The target is the ATP-dependent Clp protease adapter protein ClpS, from Pseudomonadota.

Target sequence: MSTSSQNDLLLAPSAQKSDVAQPDLFEVVLHNDDYTTMDFVIEVICRFFYQTAEVAEKLMLKVHFEGSAVVGIFPRDIAETKARQVIAYAREKGHPLMCSIRPQ

Starting nanobody, numbered sequentially rather than by an antibody scheme: QVQLQESGGGLVQAGGSLRLSCAASGQTFSIYYMGWFRQAPGKEREFVALINWGSGNPYYADSVQGRFTISRDNAETTVYLQMNSLKPEDTAVYYCAAVKSRESGLGGDFDYWGQGTQVTVSS

Predicted starting complex, target first:
């Protein structure tokens, strides 16, 4: 089937600015609280977001000083799964650590 | 208990340098982080620099990155803040502070504080 250049109707917008479907990216965010330990936050960041211990420590300190930090960026389904895993792990270990996602 | 004592503050011209020291005494084996905060008149206390006592890894506020260097001396249980390229905006009382190991809550205040040392940067 040829592309329809035979169609003399040039009515379709010829601007081919279509967004090819790419997954929307979501930030996974950790939030400060008074009870989750600093060491536990470092462990979470290393375990679920594959950061080195040194990077994880910097992110933990950012949560402490700034109230929150982005710890990973993923397509929505993965970001949701990561946030649920973090919350479940934290509750299993007795920490109130909160984790959310938001559009990048 | 841990006691912290700052020294090295003073008056310096803009563009100059100062080195602050903070000596810790008492039960210092429980220190997890140690570092510096500052408070200018009428402003909230703000973070300046922090060092992980075990690893020696430093962390800095954006406002001082590249100008200030934190370091430690384990033998003397002392941290230093080398302050270069000082600006009038750096004028403040500088406080040494420390965090206990592993029992420290994420949002908790620091466990130990010094009395502060004045740094004044004239224009």

Every structure and effect described here is a computed prediction, with nothing measured in a lab.

Round 1 puts lysine in place of Gly105, a binder CDR3 residue that only grazes target Asp34, Thr36, Thr37 and Met38. The edit comes out ahead in the prediction, making this design the incumbent, the base for further edits. Lys105 rests against target Asp34 and Tyr35, probably covering surface that glycine cannot reach.

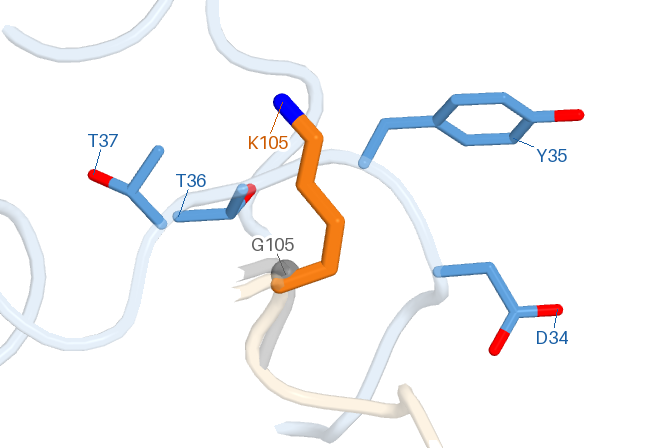
Lysine in place of Gly105 beside target Asp34, Tyr35, Thr36 and Thr37, with the old residue gray, the new orange and the target's blue. Throughout, dashed lines are the polar contacts of just the one model drawn; the text follows the consensus of the predictions, so the two can differ.

Round 2 tries proline in place of Lys105, isoleucine in place of Leu106 and proline in place of Asp109. Lys105 touches target Asp34 and Tyr35, Leu106 occupies a pocket formed by target Asn32, Val41, Met60 and Val63, and Asp109 has no lasting contact. Predicted affinity is higher, and all three are kept. Pro105 retains target Tyr35, Ile106 stays in the pocket, and binder Arg102 gains contacts with target Met38 and Ile42. The prolines may stiffen the loop, though no edit can be credited alone.

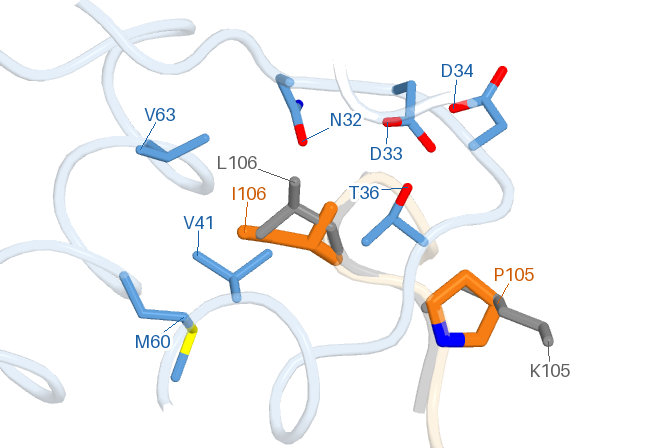
Isoleucine in place of Leu106 and proline in place of Lys105, near target Thr36, Val41, Met60 and Val63.

Round 3 sets leucine in place of Lys100, a CDR3 residue with no regular partner on ClpS. This is computed to be unfavorable and is dropped. Leucine finds no partner either, so the contacts do not explain the result.

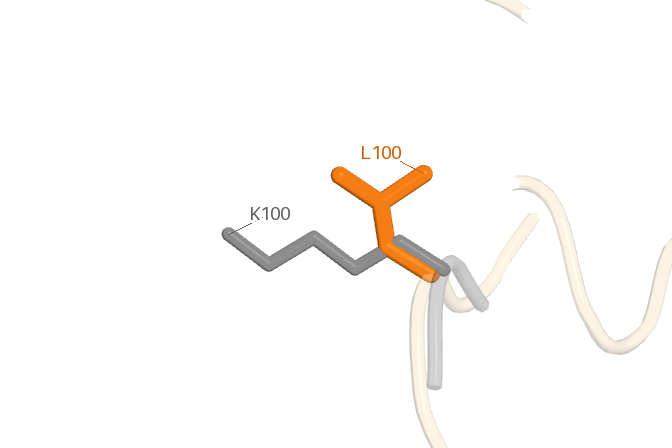
Leucine in place of Lys100, with no target residue close enough to draw.

Round 4 combines leucine in place of Ser104, glutamine in place of Pro105 and arginine in place of Ile106. Ser104 forms a backbone hydrogen bond with target Met38, Pro105 leans on target Tyr35, and Ile106 fills the pocket. Predicted affinity is far lower, so the incumbent stands. All those contacts vanish, and Arg106 lies against target Asp34 instead. A charged side chain plausibly cannot settle in the largely hydrophobic pocket, although its neighbors change too.

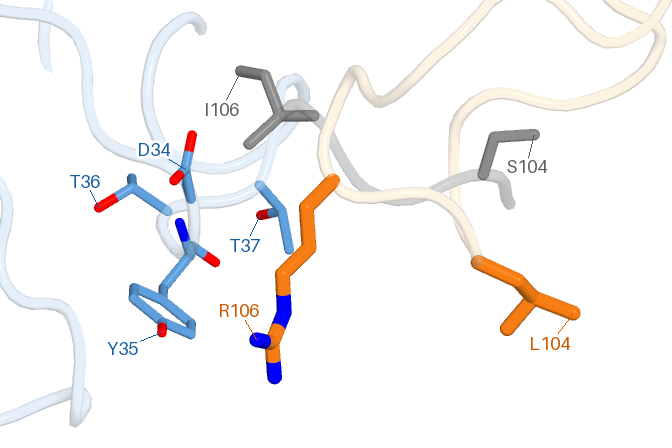
Arginine in place of Ile106 and leucine in place of Ser104 near target Asp34 to Thr37, with the old binder laid onto the new pose.

Round 5 has lysine in place of Val99, glycine in place of Pro105 and leucine in place of Ile106. The old residues respectively brush target Met38, touch target Tyr35 and occupy the pocket. The set comes out behind in the prediction and is discarded. Lys99 reaches target Met38 and Leu106 fits the pocket, but Gly105 makes only faint contact and binder Phe110 leaves target His64. A looser loop or the added charge could be responsible.

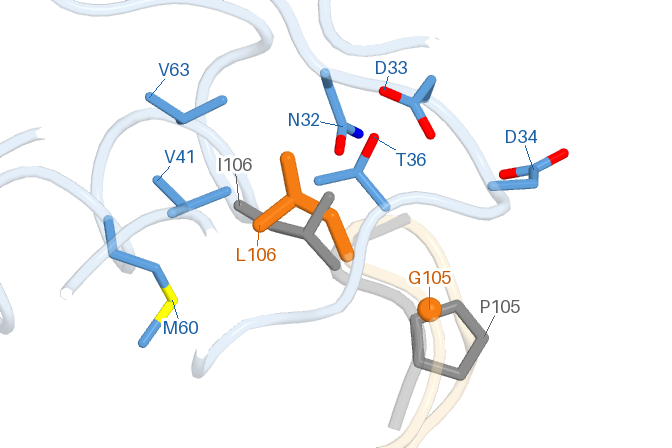
Leucine in place of Ile106 and glycine in place of Pro105, near target Asn32, Asp34, Val41 and Met60.

Round 6 puts glutamine in place of Gly107, whose backbone hydrogen-bonds to target Asn32 and Asp33. The edit is expected to reduce affinity and is not kept. Glutamine touches both residues, but the bond to target Asn32 is lost, suggesting that backbone placement matters more here than added surface.

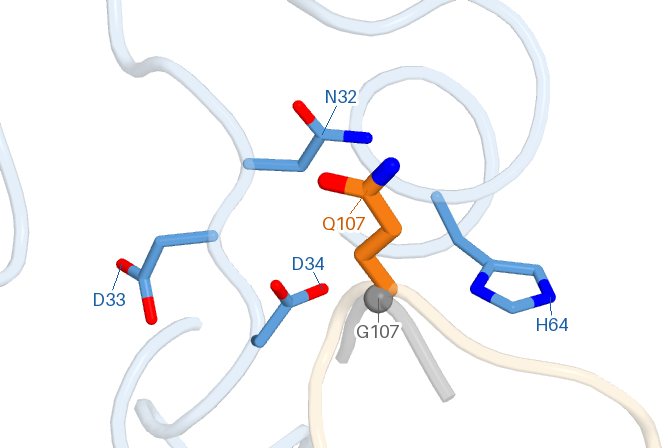
Glutamine in place of Gly107, beside target Asn32, Asp33, Asp34 and His64.

Round 7 pairs valine in place of Met34, which sits in CDR1 without steady target contact, with asparagine in place of Val99, which skims target Met38. The pair is computed to be unfavorable, leaving the incumbent unchanged. Contacts at both positions stay the same and explain little, though binder Glu103 now lies near target Asp39, where like charges may repel.

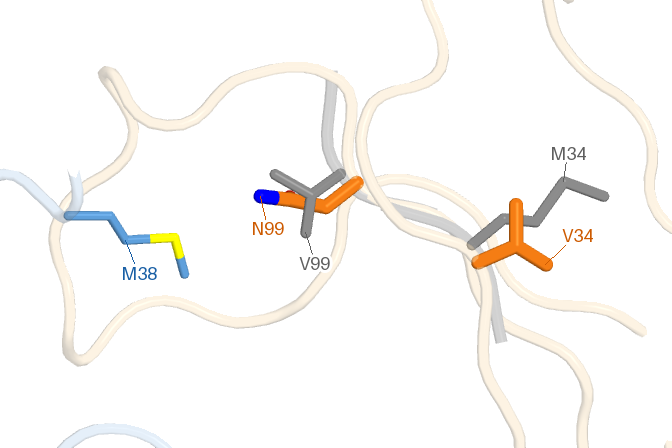
Asparagine in place of Val99 and valine in place of Met34, with target Met38.

Round 8 tests glycine in place of Ile106, which nestles among target Thr36, Val41, Met60, Val63 and His64. Predicted affinity is much lower, and isoleucine stays. The backbone hydrogen bonds to target Thr36 and His64 survive, but the pocket is empty. This single edit suggests that those bonds cannot make up for a buried hydrophobic side chain.

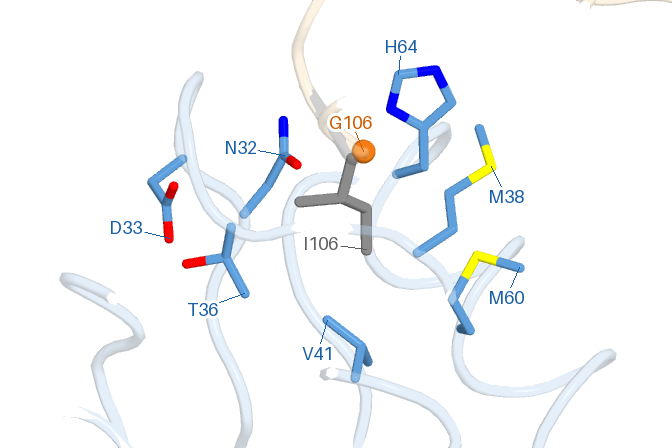
Glycine in place of Ile106, among target Thr36, Val41, Met60 and His64.

Round 9 introduces leucine in place of Gly107, the backbone partner of target Asn32 and Asp33. It comes out far behind in the prediction and is dropped. Leucine touches target Asn32 through Asp34 but loses the Asn32 hydrogen bond, while binder Ile106 loses target Met60, Val63 and His64. The branched side chain apparently levers its neighbor partly out of the pocket.

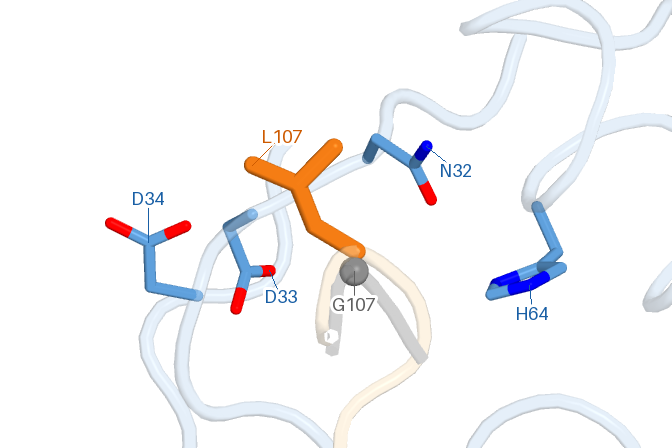
Leucine in place of Gly107, beside target Asn32, Asp33, Asp34 and His64.

Round 10 brings valine in place of Leu50, proline in place of Arg102 and asparagine in place of Gly107. Leu50, in CDR2, touches target Leu61 and Phe65, Arg102 forms salt bridges with target Asp39 and Glu57, and Gly107 bonds to target Asn32 and Asp33. Predicted affinity is about the same, so the incumbent remains. Val50 makes weaker contact, and Pro102 gives up the salt bridges while keeping its backbone bonds. Asn107 preserves glycine's bonds and adds others to target Asn32 and Asp34, so gains may offset losses.

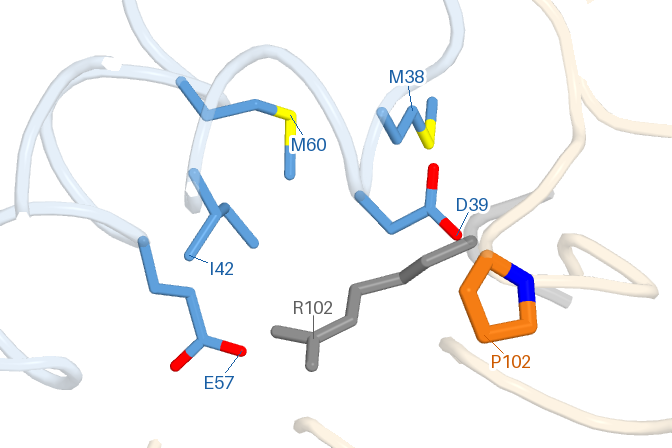
Proline in place of Arg102, near target Met38, Asp39, Ile42 and Glu57.

Round 11 uses phenylalanine in place of Tyr33 and leucine in place of the pocket residue Ile106. Tyr33, in CDR1, hydrogen-bonds to target Glu57 and lies against target Met60 and Leu61. The pair is expected to enhance affinity, and both edits join the incumbent. Phe33 keeps the packing without the hydrogen bond, binder Tyr32 now bonds to target Glu57 and touches target Met38, and Leu106 regains target Asn32. The rearranged CDR1 contacts may help, but the two edits are not separated.

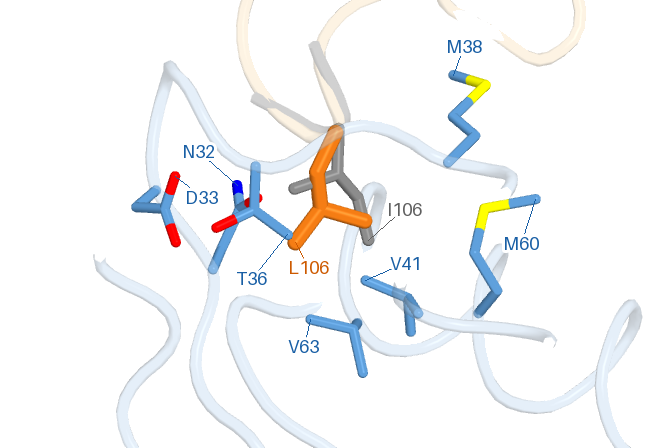
Leucine in place of Ile106, among target Asn32, Val41, Met60 and Val63.

Round 12 takes leucine in place of Asn57, isoleucine in place of Val99 and tyrosine in place of Leu106. The old residues contact target Glu54, target Met38 and the pocket, respectively. Together the edits are computed to be unfavorable, and none is kept. The first two retain their partners, while Tyr106 reaches target Leu97 and hydrogen-bonds to the backbone of target His31. Despite its wider contacts, the ring may crowd the pocket.

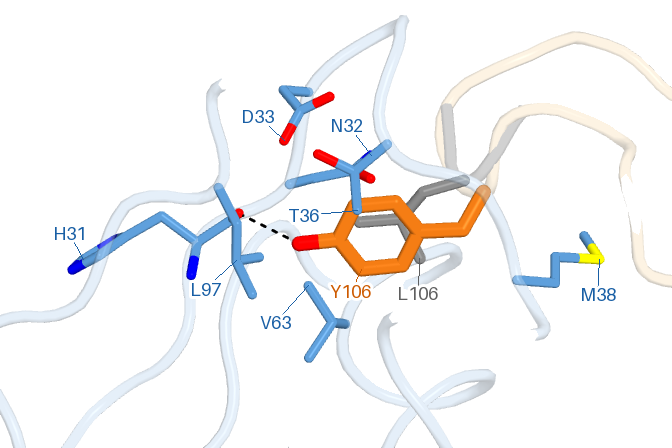
Tyrosine in place of Leu106, near target His31, Asn32, Val63 and Leu97.

Round 13 puts arginine in place of Ser104, which holds target Met38 backbone to backbone. Predicted affinity is lower, so serine stays. Arginine keeps the bond and leans on that methionine, while binder Tyr32 and Val99 lose touch with it. The longer side chain seems to displace useful contacts.

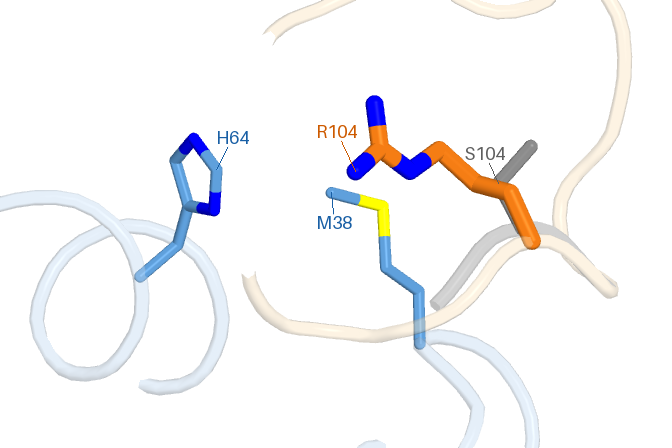
Arginine in place of Ser104, with target Met38 and His64.

Round 14 groups tyrosine in place of Ser104, tryptophan in place of Gly107 and serine in place of Gly108. Ser104 bonds to target Met38, Gly107 bonds to target Asn32 and Asp33, and Gly108 grazes target Asp34 and His64. The group falls far behind in the prediction and is discarded. Trp107 loses both backbone bonds, and binder Tyr32 and Val99 again part from target Met38. The loop probably lacks room for so much bulk.

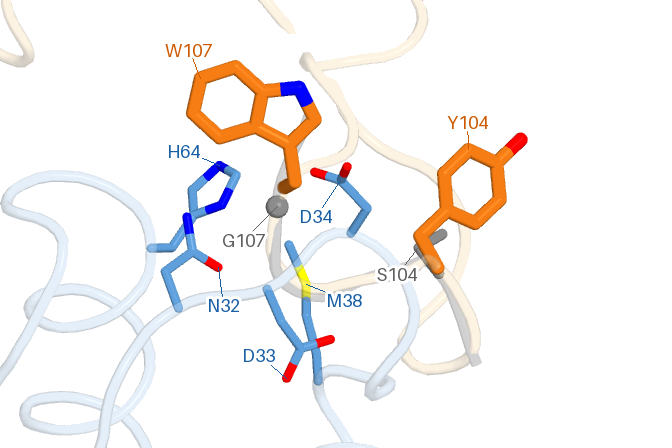
Tryptophan in place of Gly107 and tyrosine in place of Ser104, near target Asn32, Asp33, Asp34 and Met38.

Round 15 tries isoleucine in place of Ser104, the partner of target Met38, and histidine in place of Gly108, which lightly brushes ClpS. The pair is expected to reduce affinity sharply, and the incumbent holds. His108 gains no firm contact, while Ile104 meets target Met38 as binder Tyr32 and Val99 lose it. This resembles the effect of arginine, though losing glycine's flexibility may add to the cost.

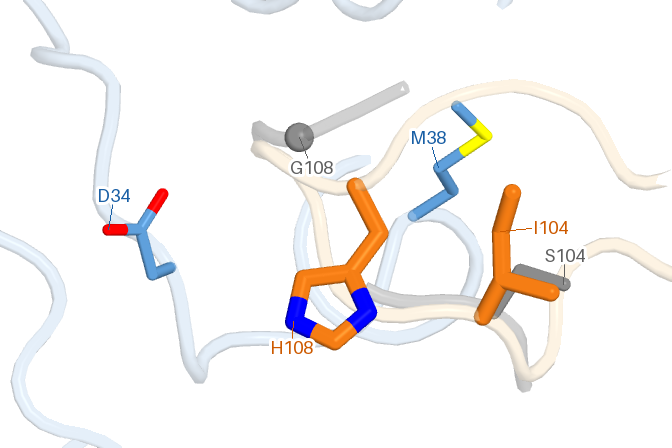
Isoleucine in place of Ser104 and histidine in place of Gly108, with target Asp34 and Met38.

Round 16 has tyrosine in place of Arg102, serine in place of Gly108 and leucine in place of Phe110. Arg102 pairs with target Asp39, Gly108 skims the surface, and Phe110 rests on target His64 and Phe65. The combination is computed to be strongly unfavorable and is dropped. The salt bridge disappears, and Leu110 scarcely reaches target His64. Because round 10 tolerates losing that bridge, the missing ring or glycine seems the likelier cause.

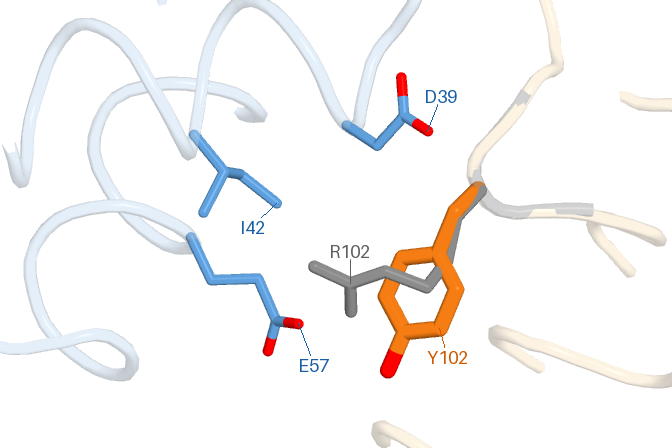
Tyrosine in place of Arg102, near target Asp39, Ile42 and Glu57.

Round 17 sets phenylalanine in place of Tyr59 and proline in place of Arg102. Tyr59, in CDR2, hydrogen-bonds to target Glu57 and touches target Lys58 and Leu61, while Arg102 bridges to target Asp39. Predicted affinity is essentially unchanged, and neither edit is adopted. Binder positions 59 and 32 both lose target Glu57, and Pro102 trades the salt bridge for a backbone bond to target Met38. The lost polar contacts may be dispensable or compensated.

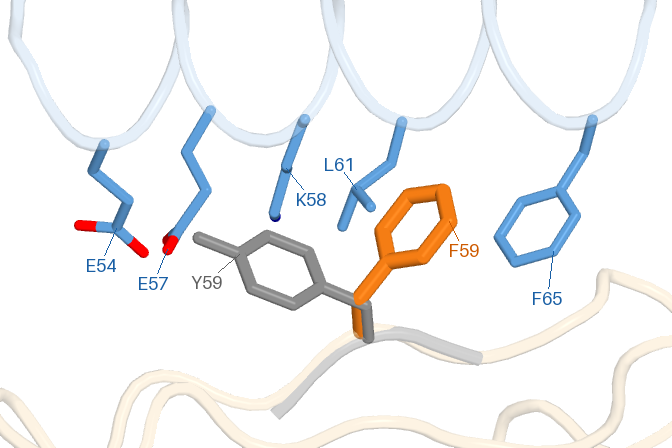
Phenylalanine in place of Tyr59, near target Glu57, Lys58 and Leu61.

Round 18 combines asparagine in place of Tyr32, methionine in place of Ser104 and phenylalanine in place of Leu106. Tyr32 contacts target Met38 and Glu57, Ser104 bonds to target Met38, and Leu106 fills the pocket. The set comes out far behind in the prediction and is not kept. Binder Asn32 has no lasting contact, and although Phe106 enters the pocket, binder Gly107 loses its bond to target Asn32. Lost CDR1 contact and a crowded CDR3 may both contribute.

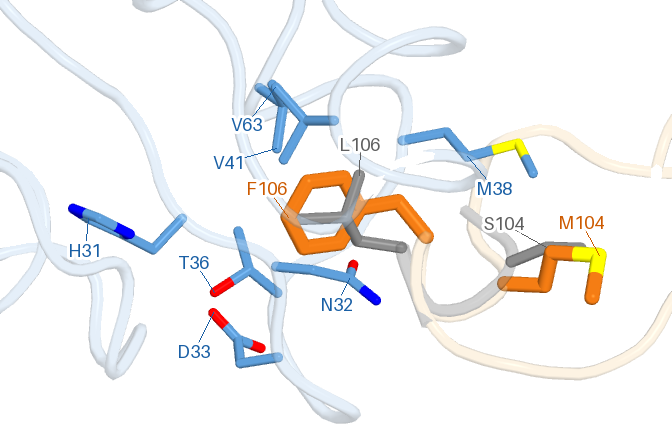
Phenylalanine in place of Leu106 and methionine in place of Ser104, near target Asn32, Met38, Val41 and Val63.

The best design overall is the incumbent from round 11, with predicted affinity far above the start and a confidently modelled interface. It carries phenylalanine in place of Tyr33 and prolines in place of Gly105 and Asp109, with Leu106 restored.

Final sequence: QVQLQESGGGLVQAGGSLRLSCAASGQTFSIYFMGWFRQAPGKEREFVALINWGSGNPYYADSVQGRFTISRDNAETTVYLQMNSLKPEDTAVYYCAAVKSRESPLGGPFDYWGQGTQVTVSS

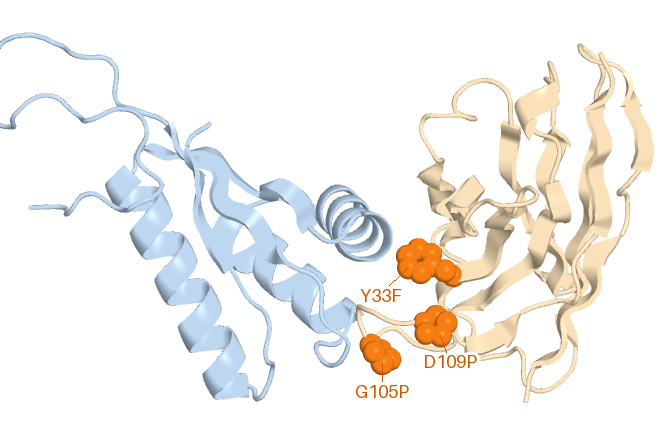
The whole final complex, with the target pale blue, the binder pale orange and side chains that differ from the start as orange spheres.

For ClpS, the predictions favor a CDR3 that places a medium aliphatic side chain, leucine or isoleucine at position 106, among target Val41, Met60 and Val63. Backbone hydrogen bonds from binder positions 102, 104, 106 and 107 hold the loop around it. Small residues suit Ser104, Gly107 and Gly108, though asparagine at 107 is tolerated in one combination, and prolines at 105 and 109 belong to a favorable set.

Beside the pocket, the favored design covers the target helix from Glu57 to Phe65 with aromatic and hydrophobic binder residues: Tyr32, Phe33, Leu50, Tyr59, Phe110 and the unedited framework residues Phe37 and Phe47. The binder's Arg102 salt bridge and Tyr59 hydroxyl appear replaceable. The predictions argue against emptying the pocket, enlarging binder position 104 or breaking the backbone bonds at 107. Less directly, since these edits come only in combinations, they also disfavor charged or aromatic residues at 106 and the loss of Tyr32, Gly108 or Phe110.